# A nanobody against a polymer-forming cytoskeletal family protein

Target, a polymer-forming cytoskeletal family protein: MSNNNEFLNITTNNVGEVKINGKSYFGRSVVVNGTSVTVDGNTVSGLEPNIKVEVLGSCESVNTTSGDVHIKEAAQQVKTMSGDVTCGNVFGNVSTMSGDVKCGDISGSVSTMSGDILNKG

Starting nanobody, numbered sequentially rather than by an antibody scheme: QVQLVESGGGLVQPGGSLRLSCAASRSISSFNGVGWYRQAPGKERESVASHTIYKGTEYADSVKGRFTISRDNAKNTVYLQMNSLKPEDTAVYYCTTWDSTTYEMSWGQGTQVTVSS

Predicted complex (target, then binder):
Amino acid sequence: MSNNNEFLNITTNNVGEVKINGKSYFGRSVVVNGTSVTVDGNTVSGLEPNIKVEVLGSCESVNTTSGDVHIKEAAQQVKTMSGDVTCGNVFGNVSTMSGDVKCGDISGSVSTMSGDILNKG
Amino acid sequence: QVQLVESGGGLVQPGGSLRLSCAASRSISSFNGVGWYRQAPGKERESVASHTIYKGTEYADSVKGRFTISRDNAKNTVYLQMNSLKPEDTAVYYCTTWDSTTYEMSWGQGTQVTVSS
Repeated sequence: MSNNNEFLNITTNNVGEVKINGKSYFGRSVVVNGTSVTVDGNTVSGLEPNIKVEVLGSCESVNTTSGDVHIKEAAQQVKTMSGDVTCGNVFGNVSTMSGDVKCGDISGSVSTMSGDILNKG
Repeated sequence: QVQLVESGGGLVQPGGSLRLSCAASRSISSFNGVGWYRQAPGKERESVASHTIYKGTEYADSVKGRFTISRDNAKNTVYLQMNSLKPEDTAVYYCTTWDSTTYEMSWGQGTQVTVSS
């Protein structure tokens, strides 16, 4: 079964260093789908089963189905199905189905089915 | 947007069974997660059952062995079979799905389950 659905899509606020499974790249957009990992539209690897992304700055949006994401600074919007996300303050909304989110203050709304949200109020 | 409509709730005696259905407005074969949660008046909502592509099937301890989540992709429907029902199972039950193209959870209006003698 060919699976071209995106399962991770991260947009940073500024072009900068991102680490994907420990390797450093320079860009703003990280997309992982069923066939590839891309940074700013450029393929950097094929499909990998366990994606971990570190962003050394702040993010506009964090969307993950299963990959784990660590954002060193703030995020505007966080959505995860089962991937774990850590970040600073969230200036928008947090939504999770079963993934855990550890973050600072959340300015927007929080929606969770079974994921834990640990925020420092 | 996916629209979800739950049905199959109702009034049932302790020990009885119900099967809840959750009909989706479009194909569910690409959904990476489906689940059911419930909320009783004055209580926080709780996850009852879920199936995700990465964690598999999980049940709350309070329903394990009594409830079964399933899906029928041909009918675009998610099910919750509820057996050996107890008064503590009284709640509004909601199904939920994760749409991998939009990164959005969706859930419907819910269906009331009341277990009383």

All structures and effects described here are model-based predictions, untested by experiment.

## The CDRs and the target's methionines

The first variant, G35→F in CDR1 with T102→Y in CDR3, was predicted to engage the target less strongly than the starting design, which remained the incumbent. G35 had grazed target M97 and M113, and T102 had grazed target K79. With both rings added, no reliable pose emerged. Crowding was plausible, though neither edit was isolated.

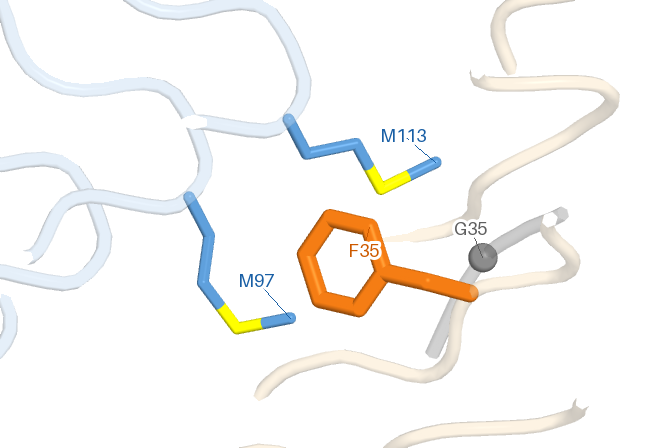
G35→F beside target M97 and M113, with the old side chain gray, the new one orange and target residues blue. Dashes in these pictures mark polar contacts in a single prediction; the text goes by what most predictions agree on, which may be fewer bonds.

The combination of G33→Y and Y103→L was predicted to hurt binding. G33 had lain lightly against target M81 and M97. Y103 had hydrogen-bonded to the backbone of target E6 and L8 and packed against E6 through N9, N63, T64 and K79. The variant could not be placed confidently, perhaps because tyrosine crowded the methionines or leucine covered too little surface.

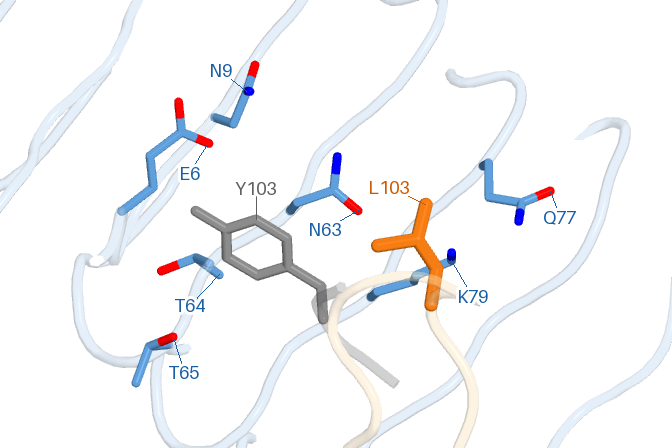
Y103→L, laid onto the earlier pose, near target E6, N9, N63, T64 and K79.

Once T52→S in CDR2 and T101→V in CDR3 were made, the modelled interaction was roughly preserved, and the incumbent stayed. T52 had packed on target M81, whereas serine only brushed M97, S98 and S114 in a shifted pose. Position 101 made no lasting contact either way. Gains, including binder K55 against target S98, may have offset lost packing on target M113 and K79.

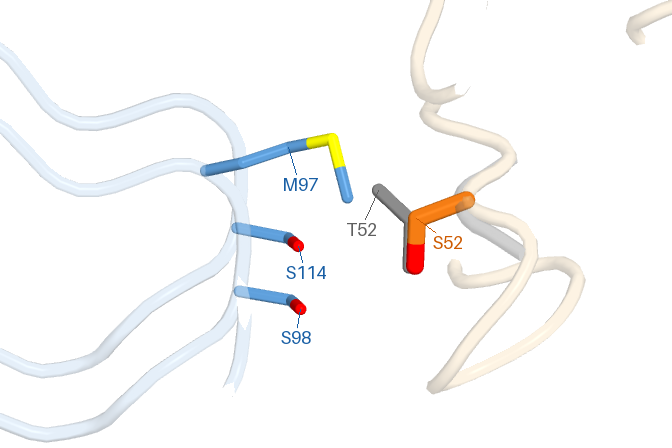
T52→S near target M97, S98 and S114, with the old binder laid onto the new pose.

When G35→R was introduced alone, predicted binding weakened. Replacing the glycine beside target M97 and M113 left no credible pose, suggesting that a long, charged side chain could not be accommodated there.

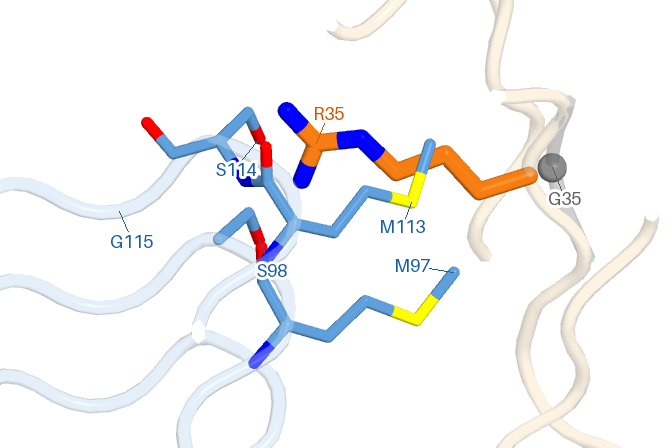
G35→R, laid onto the earlier pose, near target M97, S98, M113 and S114.

## CDR3 and the surrounding surface

The W98→F and Y103→F variant was predicted to engage the target far more strongly than the incumbent, and replaced it. W98 had hydrogen-bonded to target T65 and packed on K79, T80 and M81; F98 sat against T80, M81 and M97. F103 gave up tyrosine's hydrogen bonds and its contact with target E6, but kept the other packing and added T65. Purely nonpolar rings may have fitted these methionine- and threonine-rich surfaces better, although the credit could not be divided between the edits.

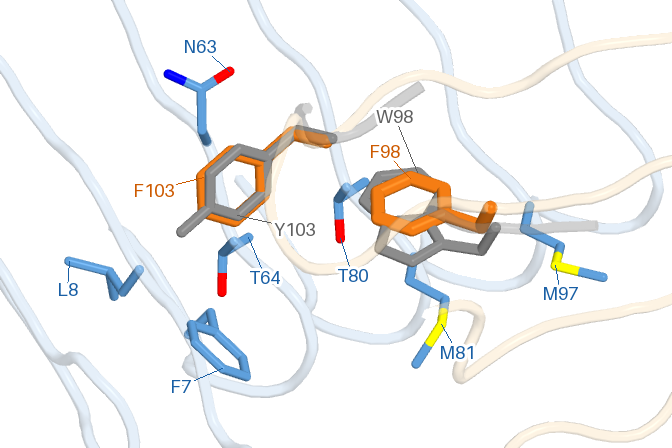
W98→F and Y103→F among target F7, L8, N63, T64, T80, M81 and M97.

Together, K55→L and F103→W were predicted to hurt binding badly. K55 had packed on target S82 and hydrogen-bonded to the S98 backbone; leucine merely packed on S98. The pose shifted, and W103 lost target L8 and N9 while reaching T80 and M81 and making a backbone hydrogen bond to S95. Binder R45 and S47 lost contacts with target T112 and M113, respectively. The larger ring may have displaced the binder, but losing the lysine could also have mattered.

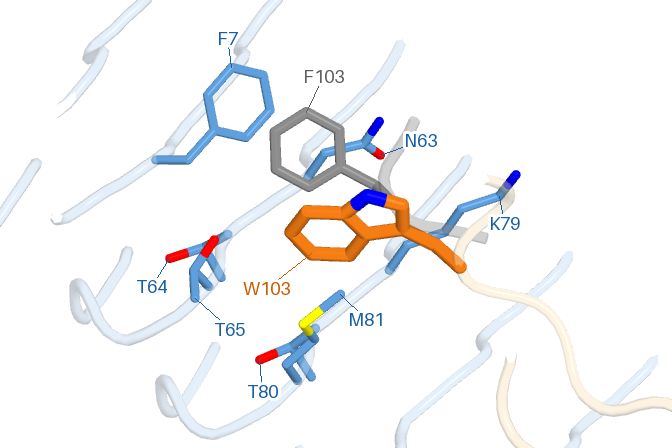
F103→W among target F7, N63, T64, T65, K79, T80 and M81.

Once E104→F was made, the modelled interaction was undermined. E104 had formed a salt bridge with target K79 in the starting design, though it only skimmed that lysine in the incumbent. Phenylalanine found no steady partner, so the edit probably traded a useful nearby charge for an exposed ring.

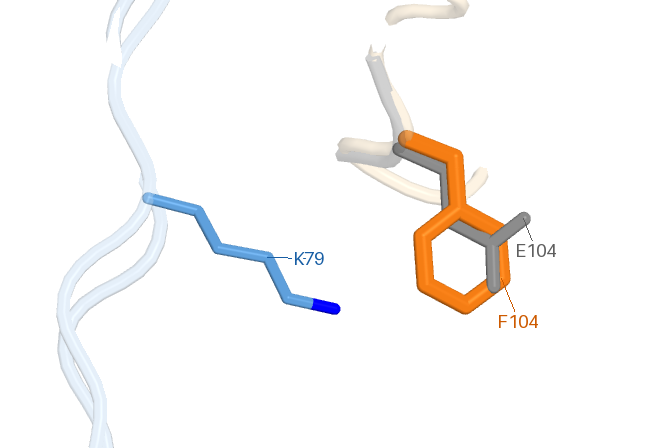
E104→F near target K79.

With G35→Y introduced, expected binding weakened sharply. The light contact with target M97 and M113 gave way to no dependable pose. As with arginine, lack of room was the likely cause.

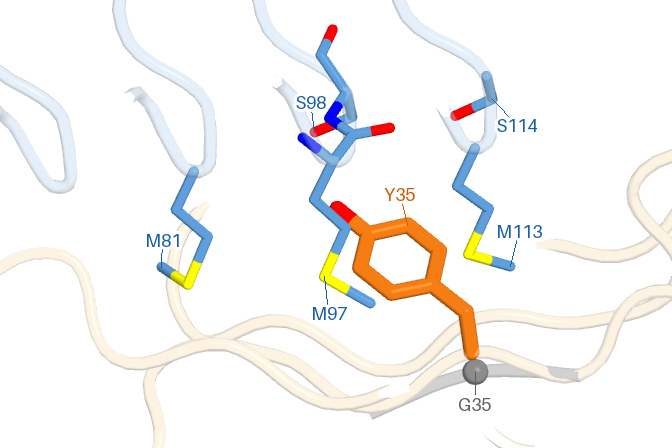
G35→Y, laid onto the earlier pose, near target M81, M97, S98, M113 and S114.

The F103→H variant was predicted to engage the target far less strongly than the incumbent. Phenylalanine had bridged target F7 through N9, N63 through T65, and K79, whereas the histidine variant found no convincing pose. A smaller, more polar ring apparently could not substitute, pointing to a need for hydrophobic surface as well as flatness.

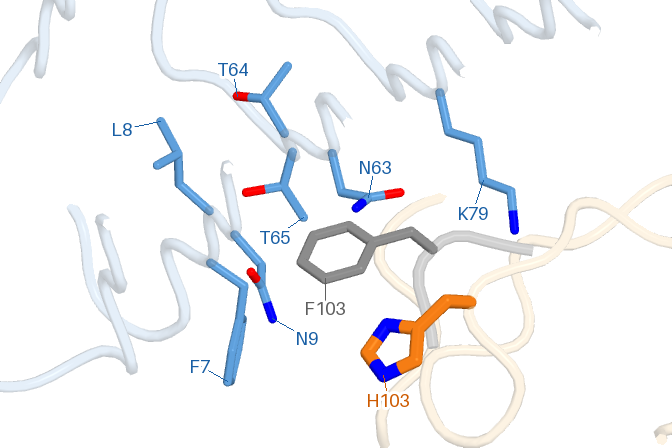
F103→H, laid onto the earlier pose, near target F7, L8, N9, N63, T64, T65 and K79.

The S100→M edit in CDR3 was predicted to hurt binding severely. Both serine and methionine packed on target F7, so the contacts did not explain the loss. The longer side chain gained no new partner.

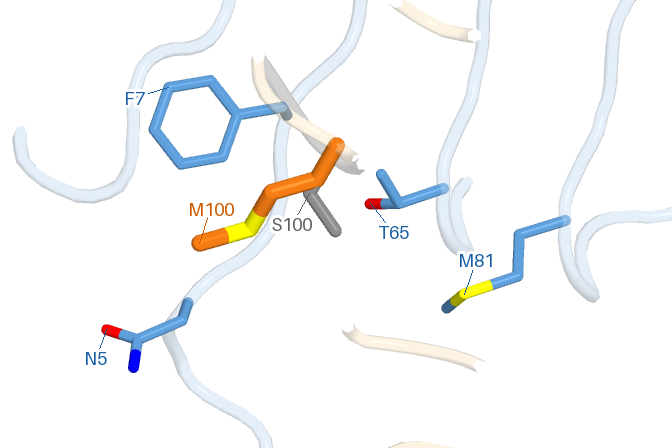
S100→M near target N5, F7, T65 and M81.

## CDR1, CDR2 and their CDR3 neighbors

Once N32→T and G35→V were made, the computed interaction was undermined. N32 had hydrogen-bonded to the target N5 backbone and packed on M81, while threonine made no stable contact. The binder adopted a different pose, with position 35 leaving target M97 and M113 to graze E6. Even valine may have been too large there, although the edit at 32 confounded that reading.

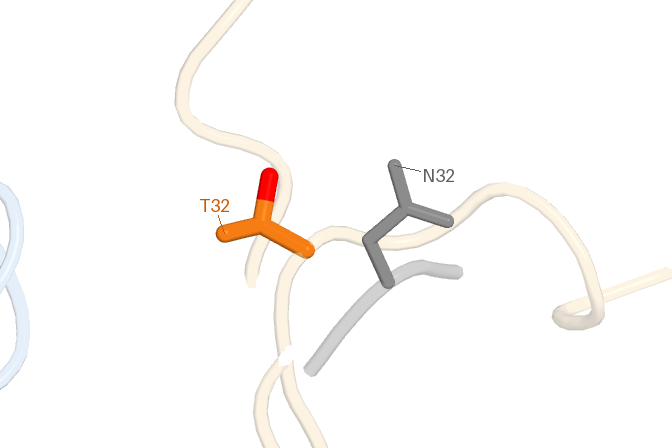
N32→T, with the old binder laid onto the new pose and no target residue close enough to draw.

When Y54→K was introduced in CDR2, predicted binding improved, and this variant became the incumbent. Tyrosine had hydrogen-bonded to target T65 and the backbone of N5 and E6, and packed on T65, S66 and M81. Lysine instead lay along S66 and S82 and formed a salt bridge with D68. Binder K55 also gained a salt bridge with target D84, and binder T52 a hydrogen bond to target S98. Matching the charge of this acidic patch apparently outweighed the ring's contacts.

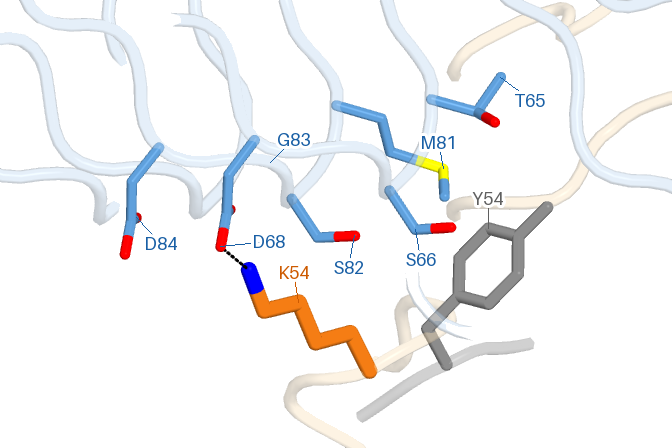
Y54→K among target T65, S66, D68, M81, S82 and D84.

The S29→W and F98→I variant was predicted to engage the target far less strongly than the incumbent. S29, in CDR1, had shared a backbone hydrogen bond with target N3, which tryptophan only brushed. I98 kept target M81 and M97 but lost T80, perhaps because a branched side chain covered that surface less well than a ring. New hydrogen bonds from binder S50 and E58 to target S114 did not compensate.

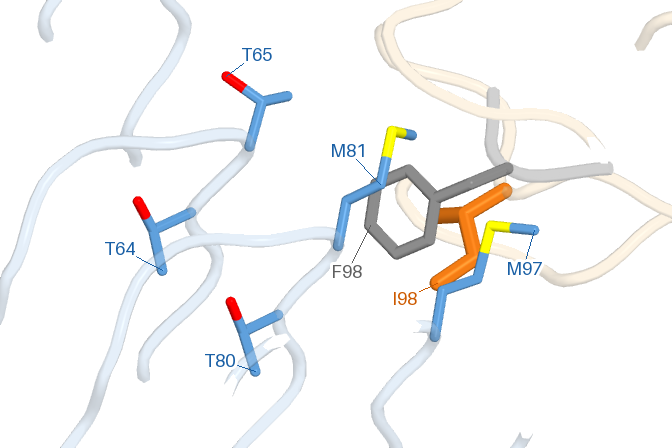
F98→I near target T64, T65, T80, M81 and M97.

Combining T52→A with T96→G in CDR3 was predicted to hurt binding. A52 still packed on target M81 but lost M97 and the hydrogen bond to S98. At binder position 96, packing on target M113 faded to a light touch. Either truncation could have been responsible, even though binder Y37 and W107 gained contact with that methionine.

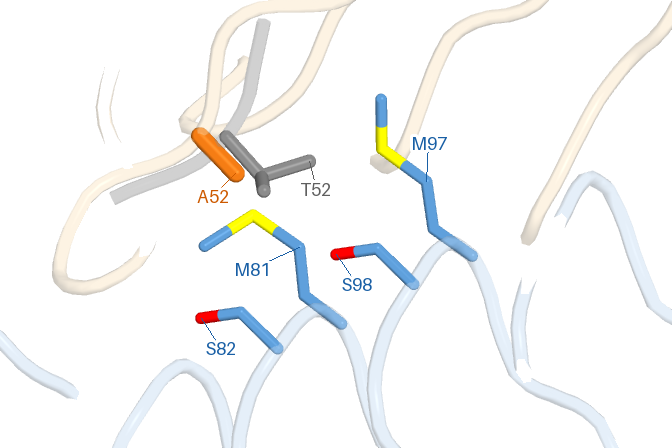
T52→A near target M81, S82, M97 and S98.

Once S100→G was made, the modelled interaction was essentially preserved, and the incumbent was kept. Glycine only grazed target F7 and T65, but binder N32 picked up packing on F7, and binder K54 gained a salt bridge with target D84. Serine's side chain thus seemed dispensable at a position that had tolerated methionine poorly.

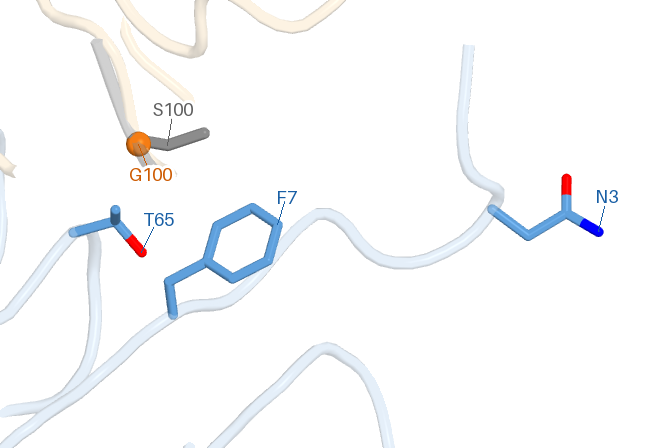
S100→G near target N3, F7 and T65.

With G35→E and F98→S introduced, expected binding weakened greatly, and no trustworthy pose was found. Glutamate put bulk and charge where glycine had met target M97 and M113, while serine removed the ring that had covered target T80, M81 and M97. Either could plausibly have disrupted the fit.

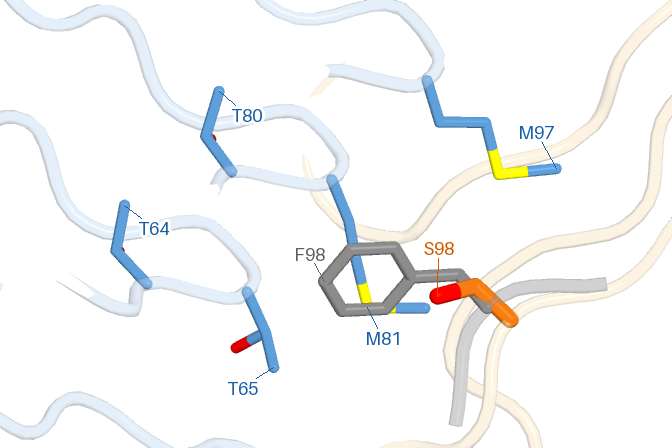
F98→S near target T64, T65, T80, M81 and M97.

The N32→D and T57→I variant was predicted to engage the target more strongly than the incumbent, and took its place. N32 had packed on target N3 and M81 and hydrogen-bonded to the N5 backbone, whereas aspartate only grazed M81. Position 57, in CDR2, had no steady contact before or after. The benefit may therefore have been indirect, as binder F31 gained packing on target N5 and F7, and binder I53 on target T65. Neither edit was tested alone.

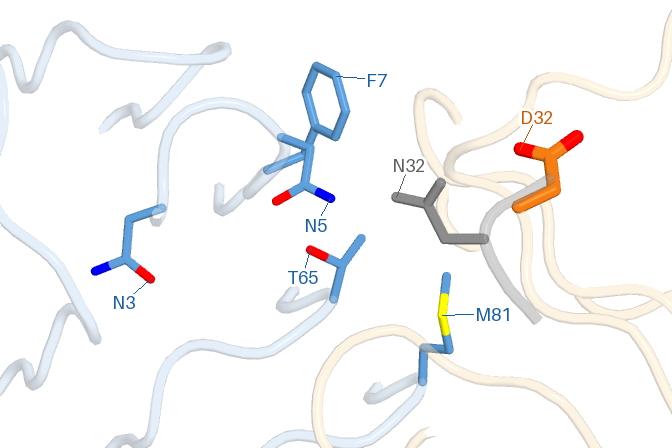
N32→D near target N3, N5, F7, T65 and M81.

## The interface as a whole

The best design carried N32→D, Y54→K, T57→I, W98→F and Y103→F. It had a confidently modelled interface and was predicted to bind far better than the start.

Final sequence: QVQLVESGGGLVQPGGSLRLSCAASRSISSFDGVGWYRQAPGKERESVASHTIKKGIEYADSVKGRFTISRDNAKNTVYLQMNSLKPEDTAVYYCTTFDSTTFEMSWGQGTQVTVSS

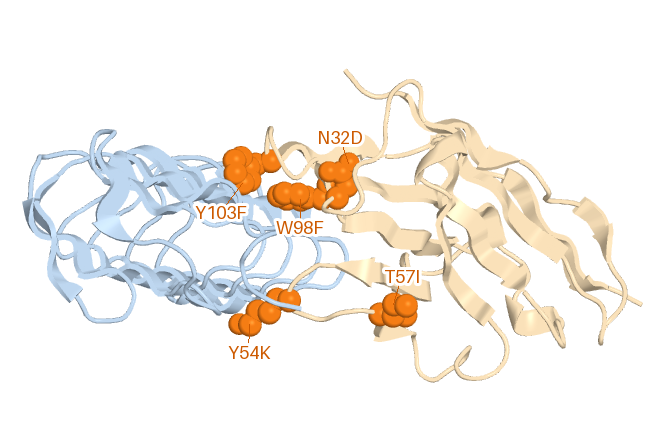
The final complex, with the target pale blue, the binder pale orange and side chains that differ from the start as orange spheres.

The predictions favored a hydrophobic center, with phenylalanine at binder 98 against target T80, M81 and M97, and at binder 103 across target F7 through N9, N63 through T65, and K79. Beside it they favored positive charge: in the final model, binder K54 paired with target D68 and D84, and binder K55 with target D100. Binder T52 supplied packing and a hydrogen bond to target S98, while binder S47, T96 and W107 gathered around target M113.

They also favored glycine at binder 35, a small residue at 100, and glutamate over phenylalanine at 104. The edits to avoid were added bulk at 35 or 100 and histidine at 103. Leucine or tryptophan at 103 and isoleucine or serine at 98 also looked unpromising, though each was seen only alongside another edit.